The target is a halobacterial output domain-containing protein from unclassified Halobacteriales.

Target sequence: MSQSTTIRMSEFDVEGTEPLSRTIYGAVAEAKGVDPLDLAPLAQVIDCDSLDKFVAQSSDNVTFSIQFEYAGCRVTITETEISIDPKEDS

Starting nanobody, numbered sequentially: EVQLVESGGGLVQAGGSLRLFCAASGFTVSDYMVAWLRQAPGKRREWVALILLNGSTNYADSVKDRFTISRDNAKNTVSLQMNSLKPEDTAIYFCARYNDDEPVLWGQGTQVTVSS

Structure prediction before any mutation:
């Protein structure tokens, strides 16, 4: 299983201030084909409120790539997108 | 009043180590998220390391396993231990404080130069 999901920040930012956690939950659930309510709490792996503040306050002059593992996926957050990459089975 | 002051920069040989410090004045550092960023000549400022309110840390891939961000609440500082330094790490390093109700607070920056 290796389907990646990418969400552009421009689509996210145009509508306002939706929490990153909601976007990450939805994207990971979709990538894994499961109900979001079946996922472990995101707060167990990252401080979503702090992350929201960092992303919201970063200017276009700042590049970043924040990576963490959640629910069997590698989550990458950059200034332009959120990417969900399911980990390869070993 | 409210400020961040970076220190610990300097000239170091490739493969060497440096420890940067970010001293906070006028606020308690553990109440905020703090990041280290760097800017090399001719490049955009890039994020290097982040310590979140709950103490968890994240790193840019280019520095992962070589750099360590930590917080010393007793000294009201955040530090960046930089090991196995490469010429590509040459940059001005900044610490920054993030808060949703206030503008980002930047330090003045400290120069790190890694010679080959």
């Amino acid at each position: 299983m290796s389907q990646s999901t990418t969400i552009r920040m421009s689509e996210f930012d145009v509508e306002g201030t939706e929490p990153l956690s909601r976007t990450i939950y939805g994207a990971v659930a979709e990538a894994k084909g499961v109900d979001p309510l079946d996922l472990a709490p995101l707060a167990q792996v990252i401080d979503c409120d702090s992350l929201d503040k960092f992303v919201a306050q970063s200017s276009d002059n700042v590049t970043f790539s924040i990576q963490f593992e959640y629910a069997g996926c590698r989550v990458t957050i950059t200034e332009t997108e959120i990417s969900i990459d399911p980990k390869e089975d070993s | 009043e409210v400020q961040l002051v970076e220190s610990g920069g300097g000239l170091v040989q490739a493969g060497g180590s440096l420890r940067l410090f970010c001293a906070a004045s006028g606020f308690t550092v553990s109440d905020y998220m703090v990041a280290w960023l760097r800017q090399a000549p001719g490049k955009r400022r890039e994020w290097v390391a982040l310590i979140l309110l709950n103490g968890s840390t994240n790193y840019a891939d280019s520095v992962k396993d070589r750099f360590t961000i930590s917080r010393d609440n007793a000294k009201n500082t955040v530090s960046l231990q930089m090991n196995s330094l490469k010429p590509e790490d040459t940059a001005i390093y900044f610490c920054a404080r993030y808060n949703d109700d206030e503008p980002v607070l930047w330090g003045q920056g400290t120069q790190v130069t890694v010679s080959s």

All structures and binding effects here are computed estimates that only experiments could confirm.

What do L53M, N54Y and Y59W do together in the nanobody's CDR2? Asn54 rests against the target's Asp47, Leu53 grazes its Asp47, Ser50 and Lys53, and Tyr59 brushes its Ser65.

Prediction: The variant scores below the starting design, which remains the reference. It has no reliable binding position, and no single change can be blamed.

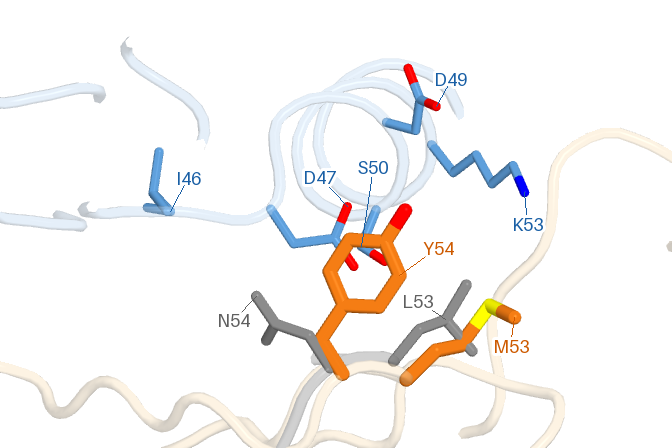
N54Y and L53M, overlaid on the earlier pose near the target's Asp47, Ser50 and Lys53, with old side chains gray, new ones orange and target residues blue. The close-ups each come from a single predicted structure, whose polar contacts are dashed; the text follows the consensus of the predictions, so the two can differ.

What about N58L? In CDR2, Asn58 touches the target's Ile66 and hydrogen-bonds to its Gln67 backbone.

Prediction: Computed binding goes up, and this variant becomes the reference. Leu58 loses the hydrogen bond but contacts both Ile46 and Ile66 of the target, a hydrophobic patch that probably suits leucine better than an amide.

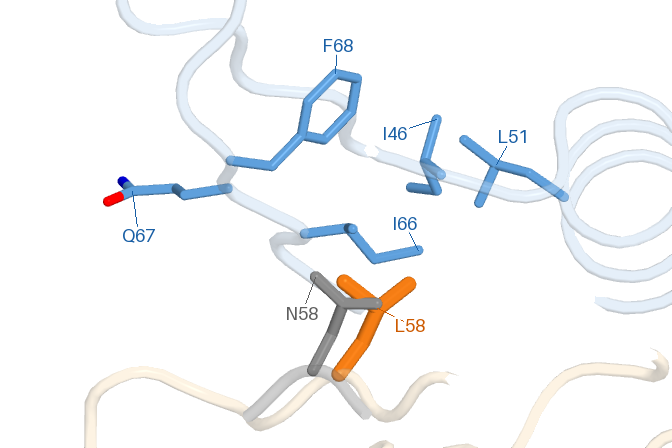
N58L among the target's Ile46, Leu51, Ile66, Gln67 and Phe68.

How do A35V, N54G and Y98T fare? Ala35 in CDR1 skims the target's Phe54, and Asn54 contacts its Asp47, with a backbone hydrogen bond. Tyr98 in CDR3 lies against the target's Phe54 and Gln57 and hydrogen-bonds to its Ser58.

Prediction: The variant is far inferior by the score and cannot be placed reliably. Losing the aromatic ring is a plausible cause, though the changes are not separated.

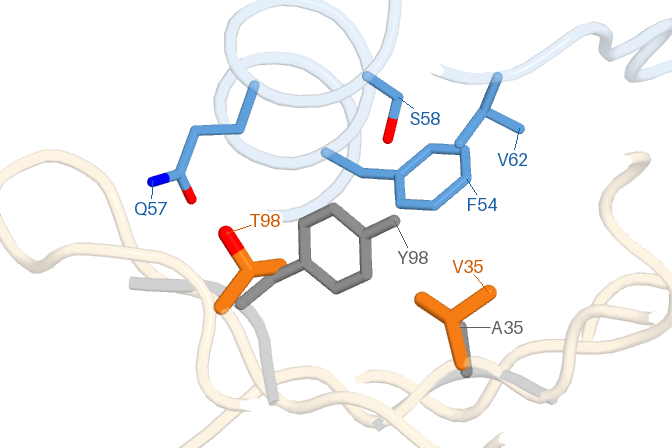
Y98T and A35V, overlaid on the earlier pose near the target's Phe54, Gln57 and Ser58.

What happens with D100P? Asp100 in CDR3 sits against the target's Lys53.

Prediction: Computed binding is essentially unchanged, so the reference stays. Pro100 keeps the contact, although the nanobody's Tyr98 loses its hydrogen bond to the target's Ser58. A negative charge seems unnecessary here.

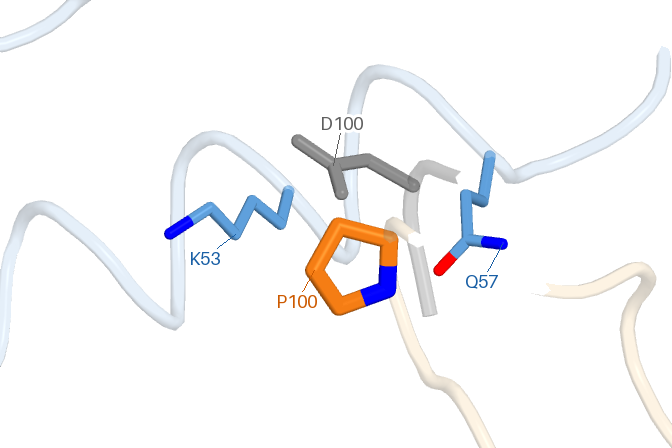
D100P beside the target's Lys53 and Gln57.

And A35L with L53S? Ala35 only just reaches the target's Phe54, while the backbone of Leu53 hydrogen-bonds to its Ser50.

Prediction: Computed binding goes down. Leu35 now presses on the target's Phe54 and the nanobody's Asp61 meets the target's Gln67, but Ser53 has no lasting partner. Either crowding by the leucine or the lost hydrogen bond could outweigh the gains.

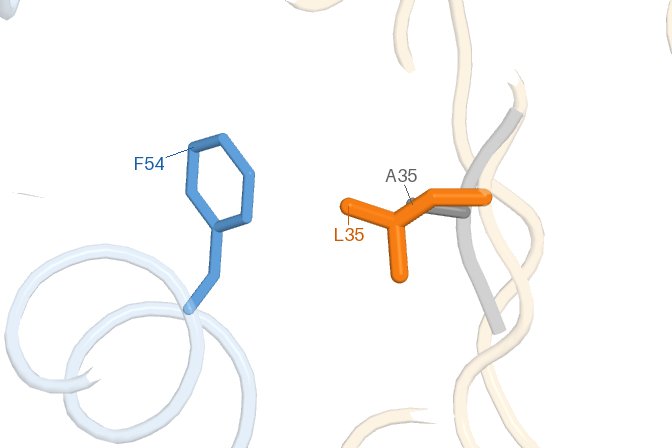
A35L next to the target's Phe54.

What follows from Y98E and V104I in CDR3? Tyr98 engages the target's Phe54, Gln57 and Ser58, and Val104 also touches that Gln57.

Prediction: This pair scores far below the reference, with no dependable binding position. A charged glutamate is probably a poor substitute for a ring beside the target's Phe54, but V104I may contribute.

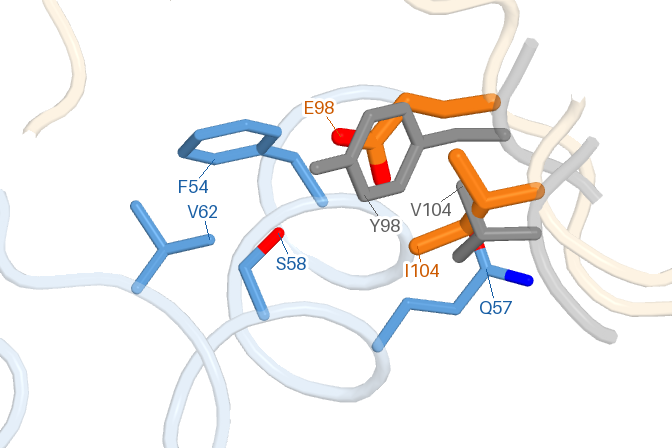
Y98E and V104I near the target's Phe54, Gln57, Ser58 and Val62.

What if L58Y, Y98S and D100E are combined? Leu58 contacts the target's Ile46 and Ile66, Tyr98 its Phe54, Gln57 and Ser58, and Asp100 its Lys53.

Prediction: Computed binding falls steeply, and the arrangement of the complex becomes uncertain. Tyr98 is again replaced, so the result says little about the other two changes.

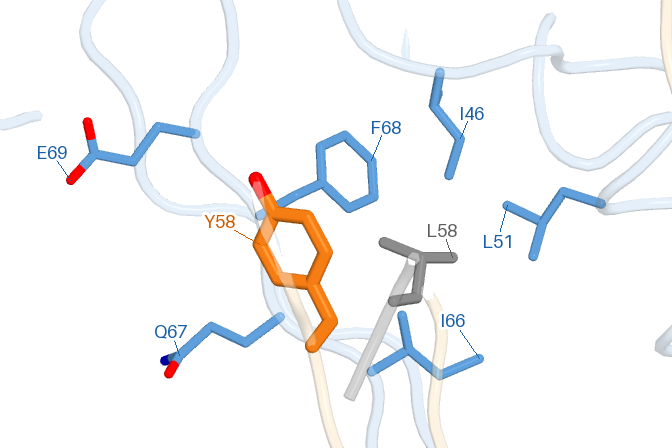
L58Y near the target's Ile46, Leu51, Ile66 and Phe68.

How about L58D with P103I? Leu58 lies on the target's Ile46 and Ile66, and Pro103 in CDR3 grazes its Gln57.

Prediction: The variant is much inferior by the score and has no trustworthy placement. Burying a carboxylate against isoleucines is likely costly, though replacing the proline could also disturb CDR3.

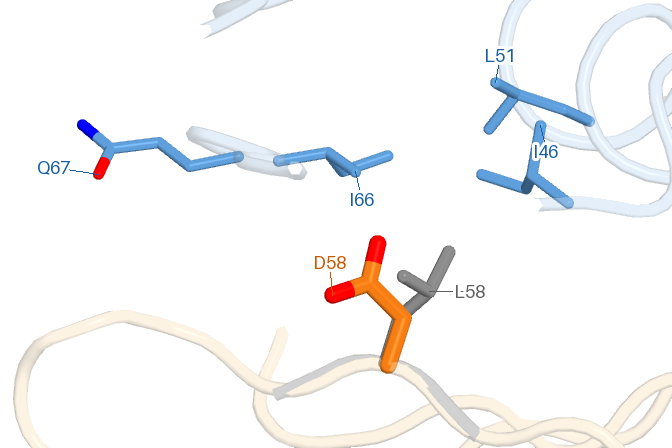
L58D, overlaid on the earlier pose near the target's Ile46, Leu51 and Ile66.

What do N54D and D100L bring? Asn54 touches the target's Asp47 and bonds to it through the backbone, while Asp100 meets the target's Lys53.

Prediction: The variant scores level with the reference, which is retained. Asp54 puts a like charge near the target's Asp47, and Leu100 keeps the contact with its Lys53. Either both changes are tolerated or their effects cancel.

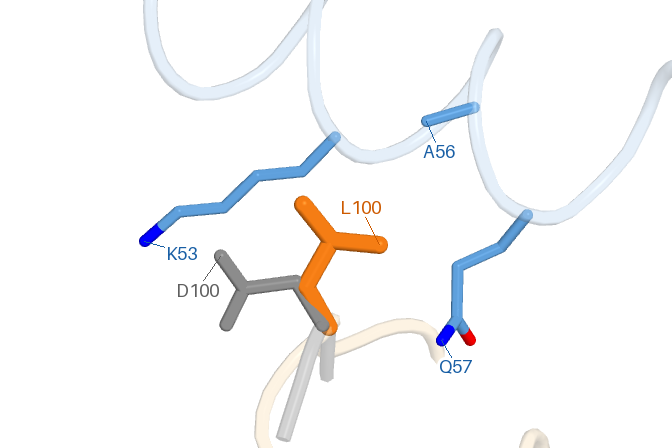
D100L beside the target's Lys53, Ala56 and Gln57.

What does L53H do alone? Leu53 reaches the target's Ser50 through a backbone hydrogen bond.

Prediction: Computed binding holds steady, and the change is not kept. His53 also hydrogen-bonds to that serine, so one polar link apparently replaces another.

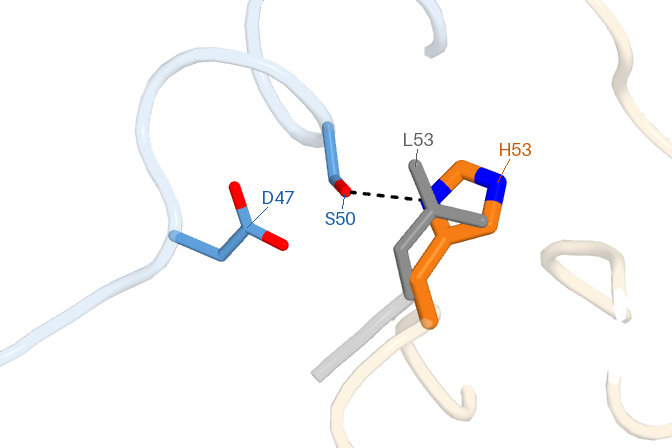
L53H near the target's Asp47 and Ser50.

How do L50D and L53E compare? Leu50 in CDR2 leans on the target's Phe54, and the Leu53 backbone bonds to its Ser50.

Prediction: They score below the reference. Asp50 hydrogen-bonds to the target's Ser50, Glu53 forms a salt bridge with its Lys53, and neighbouring residues gain contacts. However, CDR3 loses links to the target's Lys53, Gln57 and Ser58. The new polar bonds may not repay these losses and the missing leucine contact.

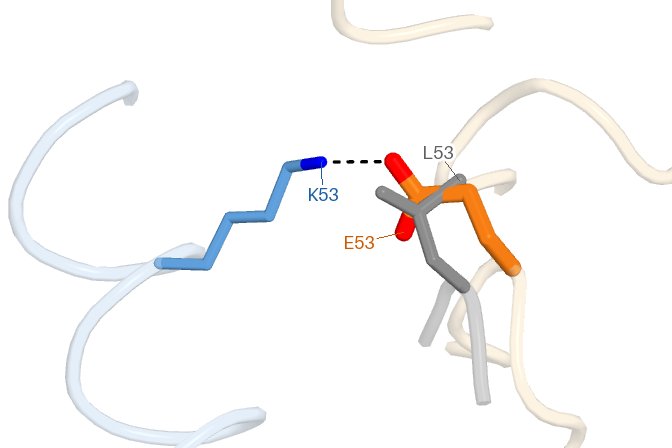
L53E beside the target's Lys53, with the old binder overlaid on the new pose.

What comes of T57I and P103Y? Thr57 in CDR2 has no persistent target contact, and Pro103 only brushes the target's Gln57.

Prediction: The variant is superior by the score, and both changes enter the reference. Neither new side chain adds a contact. Elsewhere, the nanobody's Leu53 settles against the target's Ser50, while its Glu102 loses a backbone bond to the target's Gln57. These contacts do not clearly explain the gain.

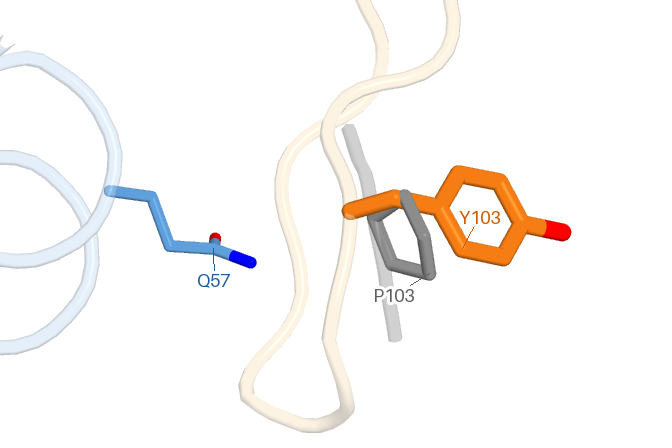
P103Y near the target's Gln57.

What about L52G, L53H and D100P together? Leu52 in CDR2 touches the target's Asp47 and Ser50, Leu53 touches and bonds to that Ser50, and Asp100 now has a salt bridge with the target's Lys53.

Prediction: Computed binding rises, making this the reference. The nanobody shifts: Gly52 is scarcely in contact, His53 hydrogen-bonds to the target's Asp47 through backbone and side chain, and Pro100 meets the target's Asp49. The nanobody's Asn54 gains bonds to the target's Ala43 and Ile46 backbones, and its Met33 trades the target's Lys53 for Leu51. Some framework contacts with the target's Thr63 are lost.

L53H and D100P were each neutral on an earlier reference. Glycine may give CDR2 room to reseat, but it is never tested alone, so the credit belongs to the combination.

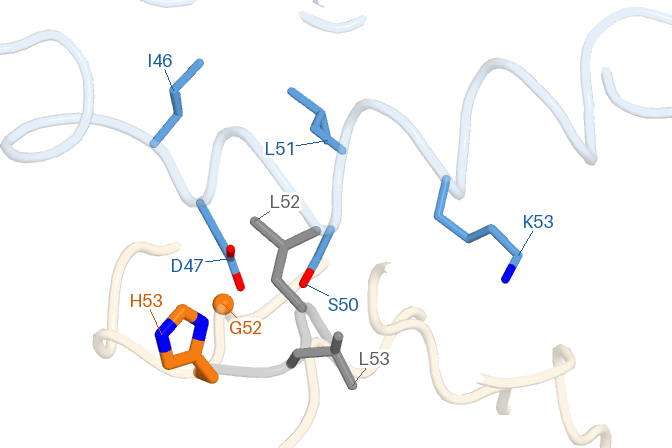
L53H and L52G near the target's Ile46, Asp47, Ser50 and Leu51.

What is the effect of P100Y? Pro100 rests on the target's Asp49.

Prediction: Computed binding drops sharply. Tyr100 loses that contact and merely skims the target's Lys53. This position tolerated several side chains in the earlier pose, but the shifted one may depend on proline's compact, rigid shape.

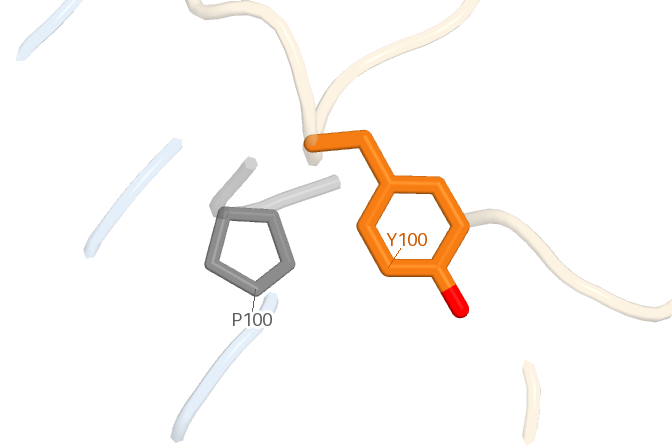
P100Y, with the old binder overlaid on the new pose and no target residue close enough to draw.

How does the set G52K, Y98I and N99Q perform? Gly52 grazes the target's Asp47, Tyr98 lies against its Lys53 and Phe54, and Asn99 in CDR3 lightly touches its Ser50 and Lys53.

Prediction: It scores far below the reference and has no reliable placement. Lysine may crowd CDR2, and isoleucine may be unable to replace a flat ring, but their effects cannot be told apart.

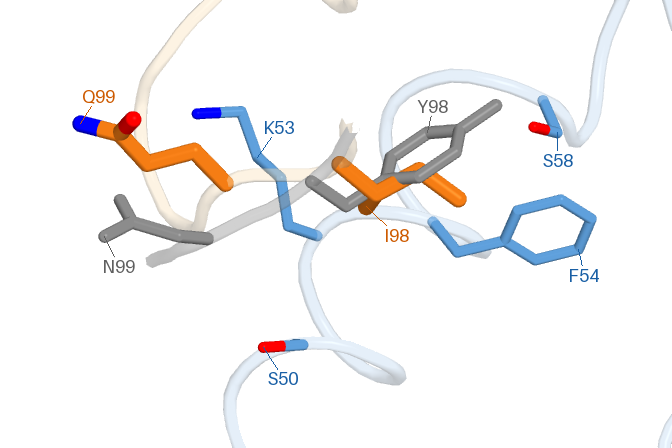
Y98I and N99Q, overlaid on the earlier pose near the target's Ser50, Lys53 and Phe54.

What happens with N99G alone? Asn99 makes only glancing contact with the target's Ser50 and Lys53.

Prediction: The variant is far inferior by the score. The Gly99 backbone bonds to the target's Gln57, and the nanobody's Leu58 and Tyr98 regain earlier contacts. Its Met33, however, leaves the target's Leu51, and its Asn54 loses the bond to the target's Ala43. A more flexible CDR3 may let the nanobody slip toward its former pose.

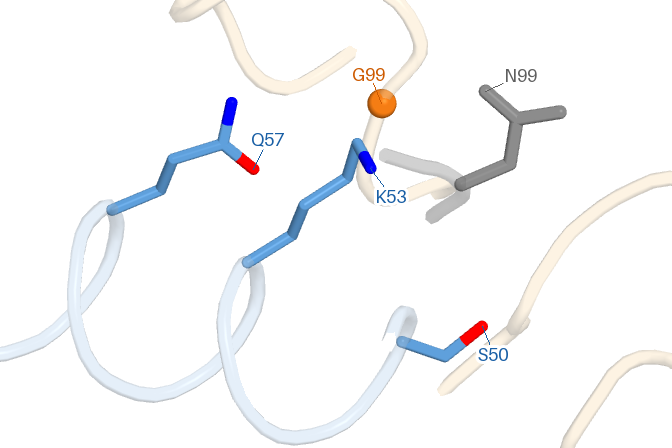
N99G near the target's Ser50, Lys53 and Gln57.

And Y98G? Tyr98 covers the target's Lys53 and Phe54.

Prediction: Computed binding goes down heavily, leaving no well-defined complex. This isolated change supports a central role for the tyrosine, consistent with every other variant that replaces it.

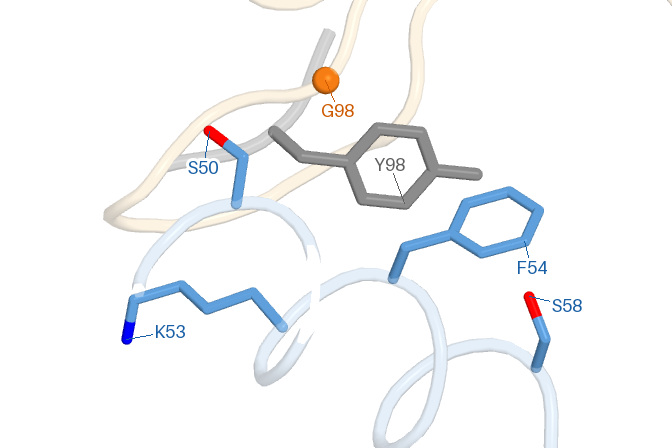
Y98G near the target's Ser50, Lys53, Phe54 and Ser58.

The best design carries L52G, L53H, T57I, N58L, D100P and P103Y. It scores far above the start, with a confidently predicted interface.

Final sequence: EVQLVESGGGLVQAGGSLRLFCAASGFTVSDYMVAWLRQAPGKRREWVALIGHNGSILYADSVKDRFTISRDNAKNTVSLQMNSLKPEDTAIYFCARYNPDEYVLWGQGTQVTVSS

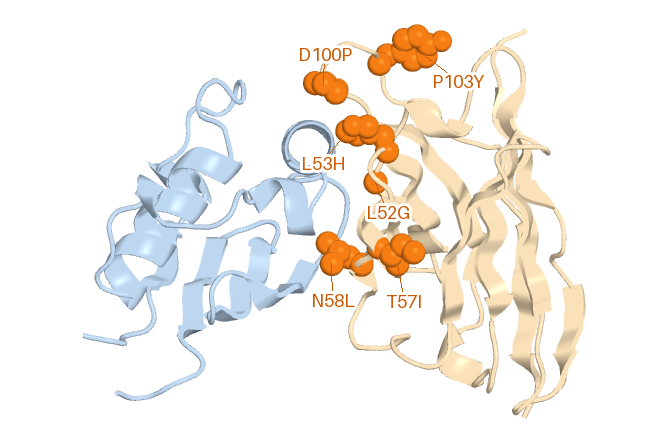
The whole final complex, with the target pale blue, the nanobody pale orange and side chains that differ from the start as orange spheres.

So what does this target want from a binder? The predictions favor hydrophobic and aromatic cover for its helical Phe54, supplied by the nanobody's Tyr98, Met33 and Trp47. They also favor leucine at nanobody position 58, which ends up against the target's Phe68. The nanobody's Arg45 and Trp47, never varied, pair their backbones with the target's Thr63.

Around the target's Asp47, the favored arrangement is the nanobody's small Gly52 with hydrogen-bonding His53, Asn54 and Ser56. In CDR3, the predictions favor keeping Asn99 and Pro100, while Tyr103 and CDR2's Ile57 are supported only as a pair.

They argue against replacing Tyr98, putting glycine at nanobody position 99 or tyrosine at 100, and, less certainly, swapping Leu50 or Leu58 for aspartate.